# Tuning an antibody against the endoribonuclease YoeB

The target is the endoribonuclease YoeB from Enterococcus: MGYNVKIKKNARKDLPKLKSVNLASKFDELIKVIKENPFQTPPPYEKLTGLPYYSRRLNIKHRLVYSVEEESKTITILSVWSHYERGL

The starting antibody Fv, with heavy (H:) and light (L:) chains each numbered sequentially: VH: EVQLVESGGGLIQPGGSLRLSCSASEFTLSSYIMTWVRQAPGKGLEWVSIILTNGNTYYADSVKGRFSISRDDSRNTLYLQMNSLRAEDTAVYYCARGESEGGIYFDGLALDIWGQGTMVTVSS VL: QSALTQPPSASGSPGQSVTISCTGTRSDVGNLDAVSWYQQHPGKAPKLIISEDDDRPSGVPARFSGSKSGNRASLTVSGLQTEDEADYYCSSEGSTAVSLVFGTGTKVTVL

Predicted complex (target, then binder):
């Protein structure tokens, strides 16, 4: 028994970008991990300061950002693509 | 064709029980979020129950404790067991499929495939 | 989220545009959640015509369009045709990620 996974529209629209930079398999790996236990370590995760969100690294630039609703055992994927480009 | 077909509706007395079935064709039912939605005569749509791909079930407050959603993966069939029926449960009952891809469902829980509905009448 | 409010009716002549509003008070993050729209002809099952605010499923005519801003979603039927006479319902997630709420419904009449 695991968590149900939902994705927000903006994150869903960014999924093709992951394939274009060869991150699709890493995304699938992380989804399997969090679906079983959203707080599993390793791999590491961060809780975002001041927000009820969690983050796991896809690569050096991009992160998988999600929320967890324990009552419904639902994970919501909020972001898969950093639109922040280190001040670029 | 991708299809949902409900059956099992009929006339039942208050306090009675009834089990609805929903057969799915050309897709694996357990790979999708599935719902029951009802519509009383001349009224709007009302969500009744949902079963998620992980098997967890949830219910509208109006039916919680009386209705049970389940599925039989070997028969590719969704069920709604309705107990302690009341007159206000009189409605056409639809099964409907949640929009998703790759085991991840889309925000808003849009229902992309609906059955034709089955009528349940609860009357003394 | 307890309810989504729609006007009870709307009408237009063939070729005109009709816009239906859907408003709610759900405020879990300050905006209305993703909205779907369904068309229902008399005696028929609902049919999904818009998902995720403005996505149109394959086979739905381009004259149907959706939009959302803040706590209000809209369905617009442009180039109204007689077969567009139907009931229209919006929906979104309810108070939890695993519940649904439907709008009150709008009957569209083609004059």
């Amino acid at each position: 028994m695991g968590y149900n996974v939902k994705i927000k529209k903006n994150a869903r629209k960014d999924l093709p970008k992951l394939k274009s930079v060869n991150l699709a398999s890493k995304f699938d790996e992380l989804i399997k991990v969090i679906k079983e236990n959203p707080f599993q370590t390793p791999p590491p995760y961060e809780k975002l300061t001041g927000l009820p969100y969690y983050s796991r690294r896809l690569n050096i630039k991009h992160r998988l950002v999600y929320s967890v609703e324990e009552e419904s055992k639902t994970i919501t994927i909020l972001s898969v693509w950093s639109h922040y480009e280190r001040g670029l | 064709e991708v299809q949902l077909v409900e059956s099992g509706g009929g006339l039942i007395q208050p306090g009675g029980s009834l089990r609805l079935s929903c057969s799915a064709s050309e897709f694996t039912l357990s790979s999708y979020i599935m719902t029951w939605v009802r519509q009383a005569p001349g009224k709007g749509l009302e969500w009744v129950s949902i079963i998620l791909t992980n098997g967890n079930t949830y219910y509208a407050d109006s039916v919680k404790g009386r209705f049970s959603i389940s599925r039989d993966d070997s028969r590719n069939t969704l069920y709604l067991q309705m107990n302690s029926l009341r007159a206000e449960d009189t409605a056409v009952y639809y099964c409907a499929r949640g929009e998703s891809e790759g085991g991840i469902y889309f925000d808003g829980l849009a229902l992309d495939i609906w059955g034709q509905g089955t009528m349940v009448t609860v009357s003394s | 989220q307890s309810a989504l409010t729609q006007p009870p009716s709307a009408s237009g002549s063939p070729g005109q545009s009709v816009t239906i509003s859907c408003t709610g008070t759900r405020s879990d993050v300050g905006n209305l959640d993703a909205v779907s729209w369904y068309q229902q002809h008399p005696g028929k099952a609902p049919k999904l015509i818009i998902s995720e605010d403005d996505d149109r499923p394959s086979g739905v005519p381009a004259r149907f369009s959706g939009s959302k801003s803040g706590n209000r979603a809209s369905l617009t039927v442009s180039g109204l045709q007689t077969e567009d006479e139907a009931d229209y319902y919006c929906s979104s997630e309810g108070s939890t990620a695993v519940s649904l709420v439907f709008g009150t419904g709008t009957k569209v009449t083609v004059l």

All structures here are computer models, and every effect on binding is predicted from them rather than measured.

## Mutant 1: H:Thr53

Once H:threonine 53 is changed to aspartate, the binder is predicted to grip the target more tightly than the starting design does. Neither side chain at this CDR-H2 position makes steady contact, so the benefit may be indirect. Nearby, H:Asn56 and H:Tyr58 gain hydrogen bonds to the target's Asn4, although H:Asn54 loses its bond to the backbone of the target's Gly2. This mutant becomes the template, the design on which further substitutions are made.

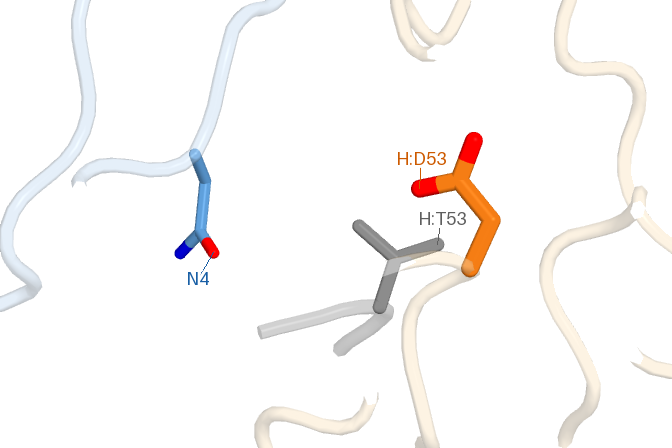
H:threonine 53 to aspartate beside the target's Asn4, with the old side chain in gray, the new one in orange and the target in blue. Each close-up shows one of several predicted models, with close polar atoms joined by dashes; the text goes by what most predictions agree on, which may be fewer bonds.

## Mutant 2: H:Gly102

Swap H:glycine 102 to isoleucine and the binder ends up much weaker in the model. The glycine, in CDR-H3, only grazes the target's Lys35, and isoleucine finds no lasting partner. So little lost contact hardly explains the drop; perhaps the loop needs glycine's flexibility or small size. The template stays.

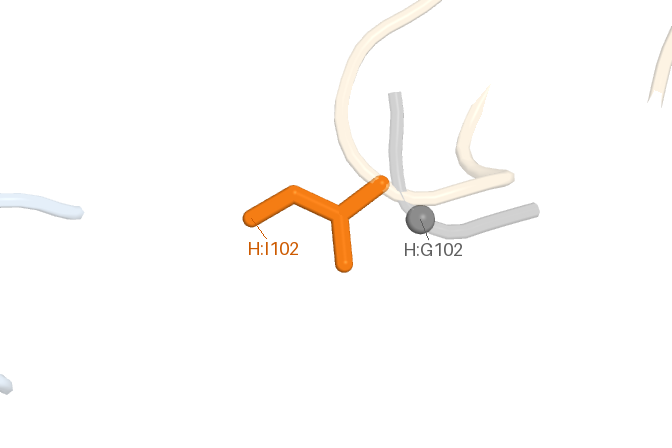
H:glycine 102 to isoleucine, with no target residue near enough to draw.

## Mutant 3: L:Asp55

Changing L:aspartate 55 to tryptophan produces weaker predicted binding. This CDR-L2 aspartate forms a salt bridge with the target's Lys9, whereas the neutral, bulky indole makes no steady contact. L:Asp53 picks up a bridge to that lysine, but apparently cannot make up the difference, and the substitution is dropped.

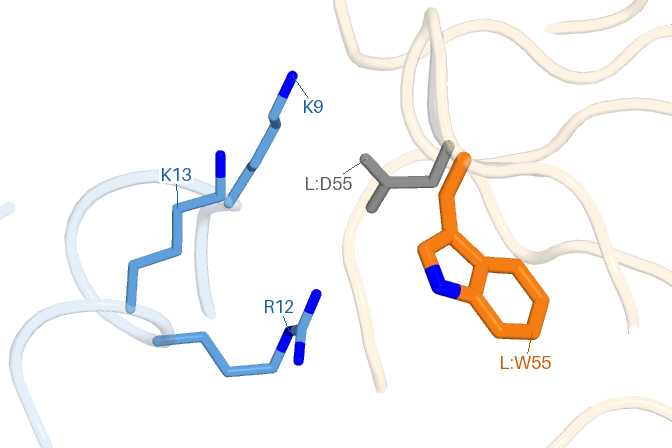
L:aspartate 55 to tryptophan, with the target's Lys9, Arg12 and Lys13.

## Mutant 4: H:Asn56

When H:asparagine 56 to glutamine is introduced into the template, predicted binding is weakened. The amide now sits one carbon further out, and the side chain rests against the target's Lys73 instead of hydrogen bonding to its Asn4. H:Asn54 and H:Tyr58 lose their bonds to Asn4 too, though H:Tyr105 gains one. The shorter reach seems to suit this network, so asparagine stays.

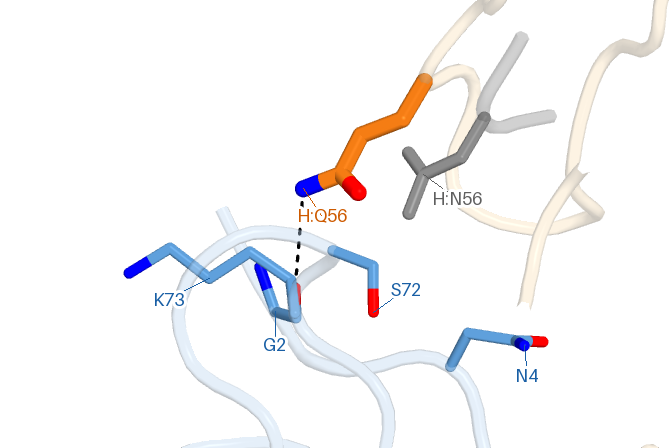
H:asparagine 56 to glutamine, with the target's Gly2, Asn4, Ser72 and Lys73.

## Mutant 5: H:Ile104

The short version for H:isoleucine 104 to valine: likely worse binding. From CDR-H3, isoleucine nestles against the target's strand residues Val5, Lys6, Ile7 and Ile77 and its helix residues Phe27 and Ile31. Valine, one carbon smaller, keeps only Val5 and Ile7. It is still hydrophobic but probably too short to fill this largely nonpolar patch, and the template keeps isoleucine.

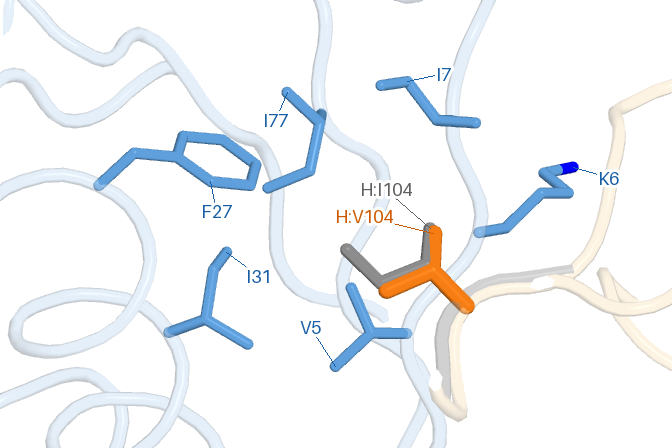
H:isoleucine 104 to valine, with the target's Val5, Lys6, Ile7, Phe27, Ile31 and Ile77.

## Mutant 6: L:Asp55

Were L:aspartate 55 changed to serine, the expected result would be a loss of binding. The salt bridge to the target's Lys9 disappears again, and serine makes no steady contact in its place. Since a small polar residue and a large aromatic one both fall short, the missing negative charge is the likeliest cause. Aspartate is retained.

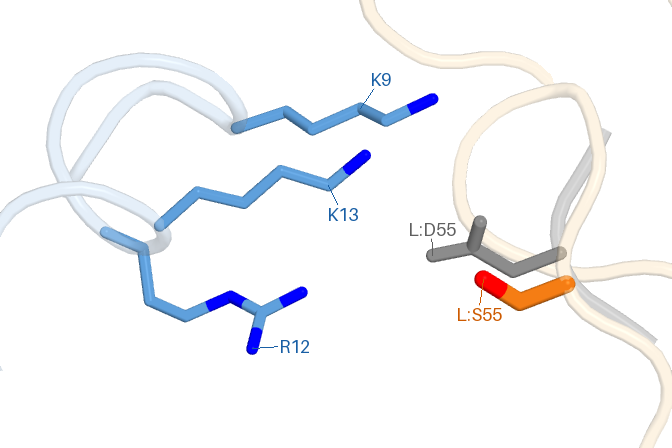
L:aspartate 55 to serine, with the target's Lys9, Arg12 and Lys13.

## Mutant 7: L:Asp33

With L:aspartate 33 changed to glycine, the binder should hold the target about as tightly as the template does. This removes a salt bridge from CDR-L1 to the target's Lys8, and nothing replaces it. That lysine also pairs with H:Asp107, which may make a second acidic partner dispensable. The template is unchanged.

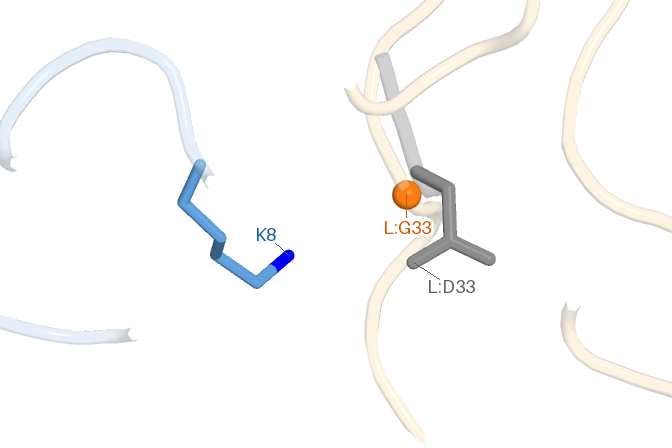
L:aspartate 33 to glycine, with the target's Lys8.

## Mutant 8: H:Ile104

Swap H:isoleucine 104 to arginine and the predicted result is a far weaker binder. Isoleucine's broad packing across the target's strands and helix shrinks to a glancing touch on its Val5. A charged guanidinium group is costly to bury among nonpolar side chains, which plausibly explains why arginine fares even worse than valine. It is discarded.

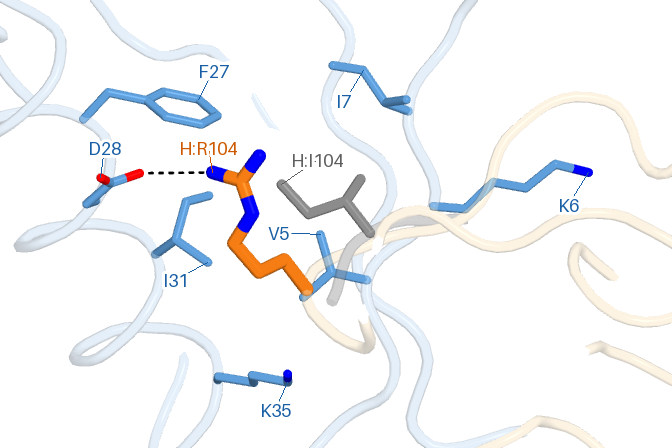
H:isoleucine 104 to arginine, with the target's Val5, Lys6, Ile7, Phe27, Asp28, Ile31 and Lys35.

## Mutant 9: L:Glu93

What L:glutamate 93 to valine produces is much weaker predicted binding. The glutamate, in CDR-L3, forms a salt bridge with the target's Lys6, which the short, uncharged valine scarcely reaches. H:Asp107 also stops packing against that lysine. Unlike the bridge from L:Asp33, this one appears to matter a great deal, and glutamate stays.

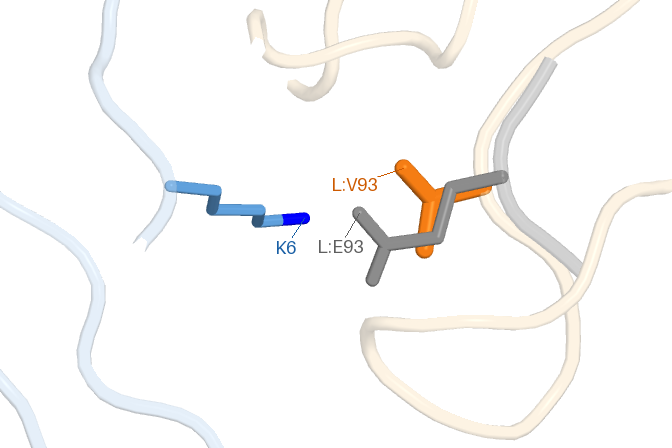
L:glutamate 93 to valine, with the target's Lys6.

## Mutant 10: H:Tyr58

When H:tyrosine 58 to aspartate goes into the template, modelled binding is weakened. This CDR-H2 tyrosine hydrogen bonds to the target's Asn4 and to the backbone of its Ser72. Aspartate is polar too, but seems too short to reach either, and H:Asn56 also lets go of Asn4. The substitution is not kept.

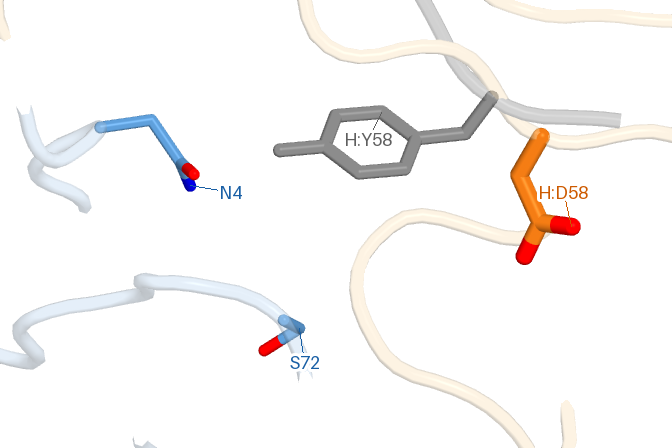
H:tyrosine 58 to aspartate, with the target's Asn4 and Ser72.

## Mutant 11: H:Tyr105

For H:tyrosine 105 to serine, the forecast is worse binding. This CDR-H3 residue pairs backbone to backbone with the target's Val5 and Ile7, and serine preserves those bonds along with packing on its Lys6. Packing on Val5 goes, as do the bonds from H:Asn54, H:Asn56 and H:Tyr58 to the target's Asn4. The ring may help hold that neighborhood together, so tyrosine remains.

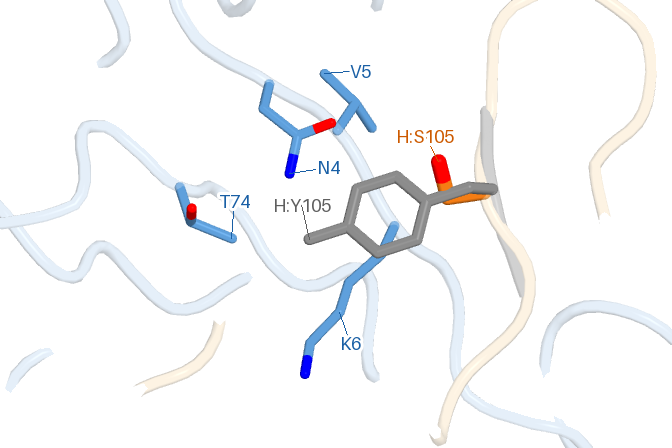
H:tyrosine 105 to serine, with the target's Asn4, Val5, Lys6 and Thr74.

## Mutant 12: H:Asn54

Were the binder to take on H:asparagine 54 to phenylalanine, it would be expected to bind less well. The CDR-H2 asparagine hydrogen bonds to the target's Asn4, while the ring lies against its Gly2, Tyr3 and Lys35. H:Asp53 gains a salt bridge to Lys35, but H:Asn56 and H:Tyr58 both lose their bonds to Asn4. The new contacts apparently do not repay that wider disruption, and the template stands.

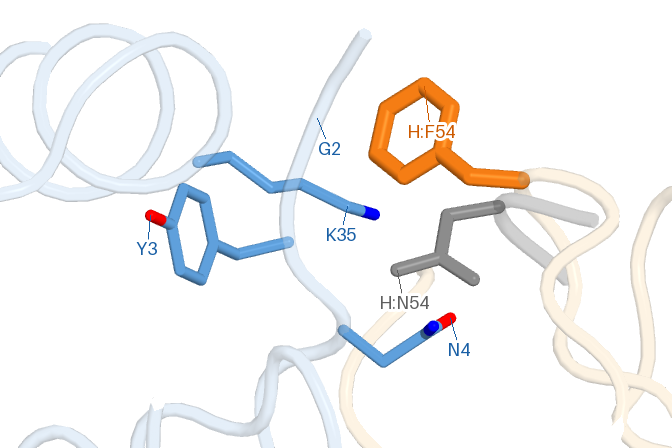
H:asparagine 54 to phenylalanine, with the old binder overlaid on the new pose and the target's Gly2, Tyr3, Asn4 and Lys35.

## Mutant 13: L:Glu52

Once L:glutamate 52 is changed to tyrosine, the binder is predicted to grip more loosely than the template. The backbone hydrogen bond from this CDR-L2 position to the target's Lys9 survives, but packing on Lys9 and a salt bridge to the target's Arg12 are lost. L:Asp53 also replaces L:Asp55 as a partner for Lys9. This basic helix seems to prefer an acid, and glutamate stays.

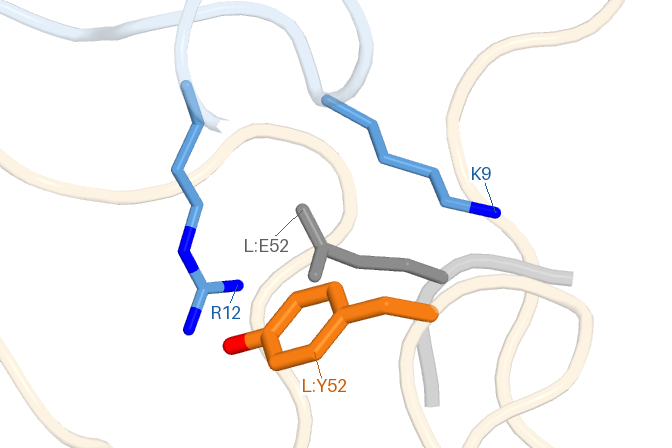
L:glutamate 52 to tyrosine, with the target's Lys9 and Arg12.

## Mutant 14: H:Gly102

Swap H:glycine 102 to valine and the binder comes out far weaker in the model. Like isoleucine, valine loses the faint touch on the target's Lys35 and makes no steady contact of its own. Both branch close to the backbone, so both may restrict a loop shape that glycine allows, though the contacts cannot confirm this. Glycine is kept.

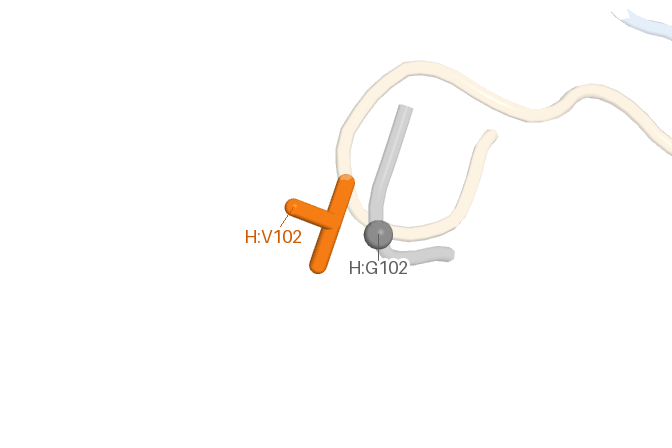
H:glycine 102 to valine, with no target residue within drawing range.

## Mutant 15: L:Ala97

Changing L:alanine 97 to proline leaves predicted binding essentially unaltered. In CDR-L3, alanine sits against the target's Thr74 and makes a backbone hydrogen bond to its Glu69. Proline, which has no backbone NH, loses that bond but packs against both residues. The trade looks about even, and the template keeps alanine.

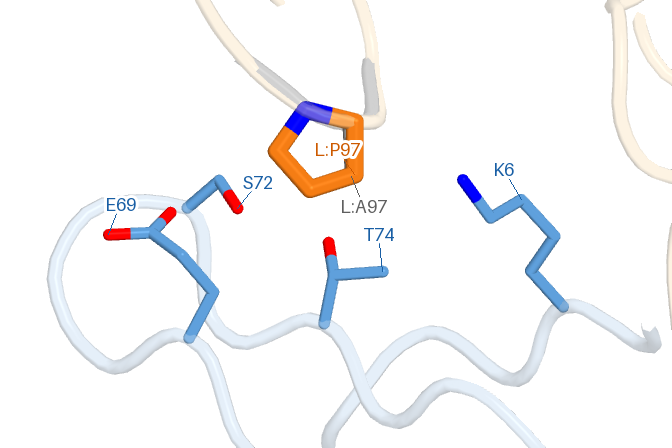
L:alanine 97 to proline, with the target's Lys6, Glu69, Ser72 and Thr74.

## Mutant 16: H:Tyr58

When H:tyrosine 58 to glycine is introduced, binding is predicted to weaken. Tyrosine's bonds to the target's Asn4 and Ser72 vanish with the side chain. H:Asn54 and H:Asn56 find the target's backbone at Lys73 and Ser72 respectively, but H:Asn56 loses Asn4. Together with the aspartate mutant, this suggests the position needs tyrosine's reach, and it is left as it was.

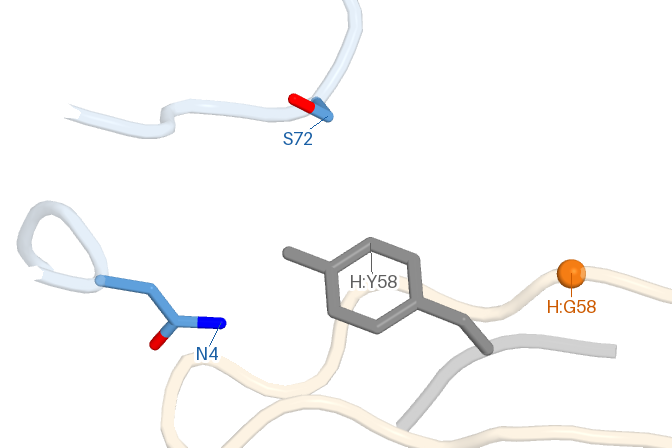
H:tyrosine 58 to glycine, with the target's Asn4 and Ser72.

## Mutant 17: H:Leu52

The short version for H:leucine 52 to phenylalanine: likely better binding. Both side chains pack against the target's Asn4, but the surroundings shift. H:Asp53 gains a salt bridge to the target's Lys35, H:Asn54 bonds to the backbone of its Tyr3, and H:Tyr58 settles against its Ser72, while L:Asp33 gives up its bridge to the target's Lys8. The larger, flat ring may seat CDR-H2 more snugly. This mutant becomes the new template.

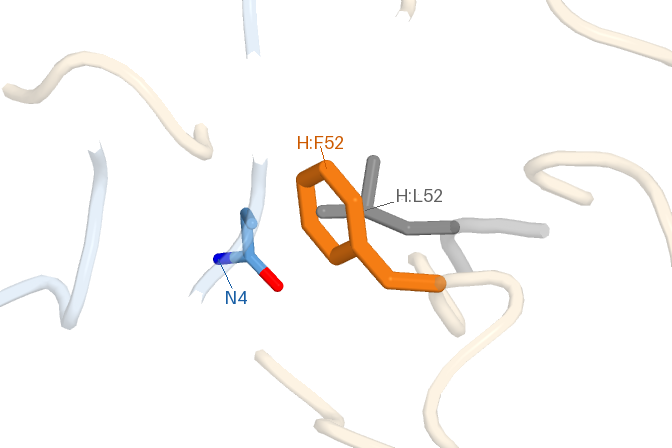
H:leucine 52 to phenylalanine, with the target's Asn4.

## Mutant 18: H:Asn54

Were the new template to take on H:asparagine 54 to leucine, no real change in binding would be expected. Hydrogen bonds to the target's Asn4 and Tyr3 backbone give way to packing on its Gly2 and Lys35. Unlike phenylalanine in the earlier template, leucine leaves the neighbors' bonds to Asn4 intact, which may be why it is tolerated. Asparagine stays.

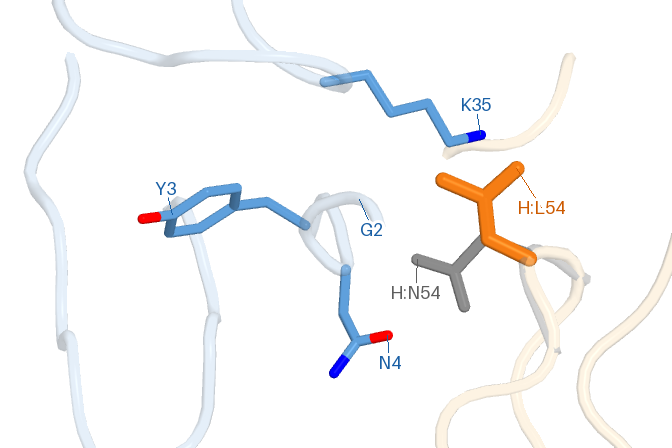
H:asparagine 54 to leucine, with the target's Gly2, Tyr3, Asn4 and Lys35.

## The resulting design

The best design is mutant 17, which carries H:threonine 53 to aspartate and H:leucine 52 to phenylalanine. It is predicted to bind far better than the starting antibody, and its interface is modelled with confidence.

Its sequence: VH: EVQLVESGGGLIQPGGSLRLSCSASEFTLSSYIMTWVRQAPGKGLEWVSIIFDNGNTYYADSVKGRFSISRDDSRNTLYLQMNSLRAEDTAVYYCARGESEGGIYFDGLALDIWGQGTMVTVSS VL: QSALTQPPSASGSPGQSVTISCTGTRSDVGNLDAVSWYQQHPGKAPKLIISEDDDRPSGVPARFSGSKSGNRASLTVSGLQTEDEADYYCSSEGSTAVSLVFGTGTKVTVL

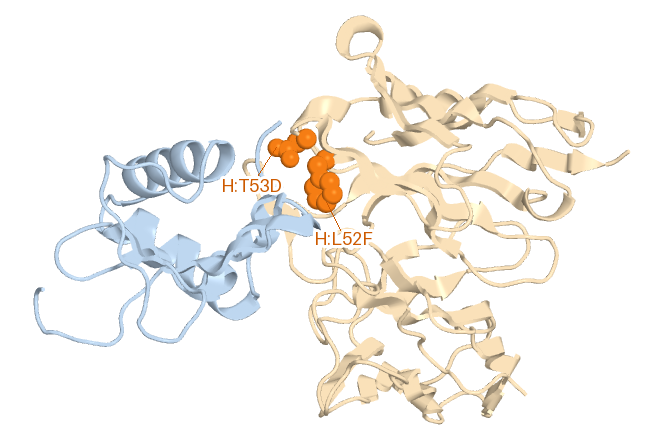
The whole final complex, with the target in pale blue, the binder in pale orange and the side chains that differ from the start as orange spheres.

## What YoeB wants from a binder

At the center, the predictions favor a CDR-H3 whose backbone pairs with the target's Val5 and Ile7, through H:Tyr105 and H:Asp107. H:104 needs a hydrophobic side chain long enough to reach the target's Phe27, Ile31 and Ile77, as isoleucine does. H:105 does better with tyrosine than with serine, and H:102 with glycine.

The target's basic residues call for well-placed acids: L:Glu93 for Lys6, L:Glu52 for Arg12, and L:Asp55 for Lys9. The bridge from L:Asp33 to the target's Lys8 appears optional.

Around the target's Asn4, the models favor hydrogen bonds from H:Asn56 and H:Tyr58, supported by phenylalanine at H:52 and aspartate at H:53. There is some freedom at H:54, which accepts leucine, and at L:97, which accepts proline.

The largest predicted losses come from putting arginine at H:104, isoleucine or valine at H:102, or valine in place of L:Glu93. The models also argue against removing the acids at L:52 and L:55, shortening H:Ile104 or H:Tyr58, and trading the hydrogen bond network around the target's Asn4 for extra packing nearby.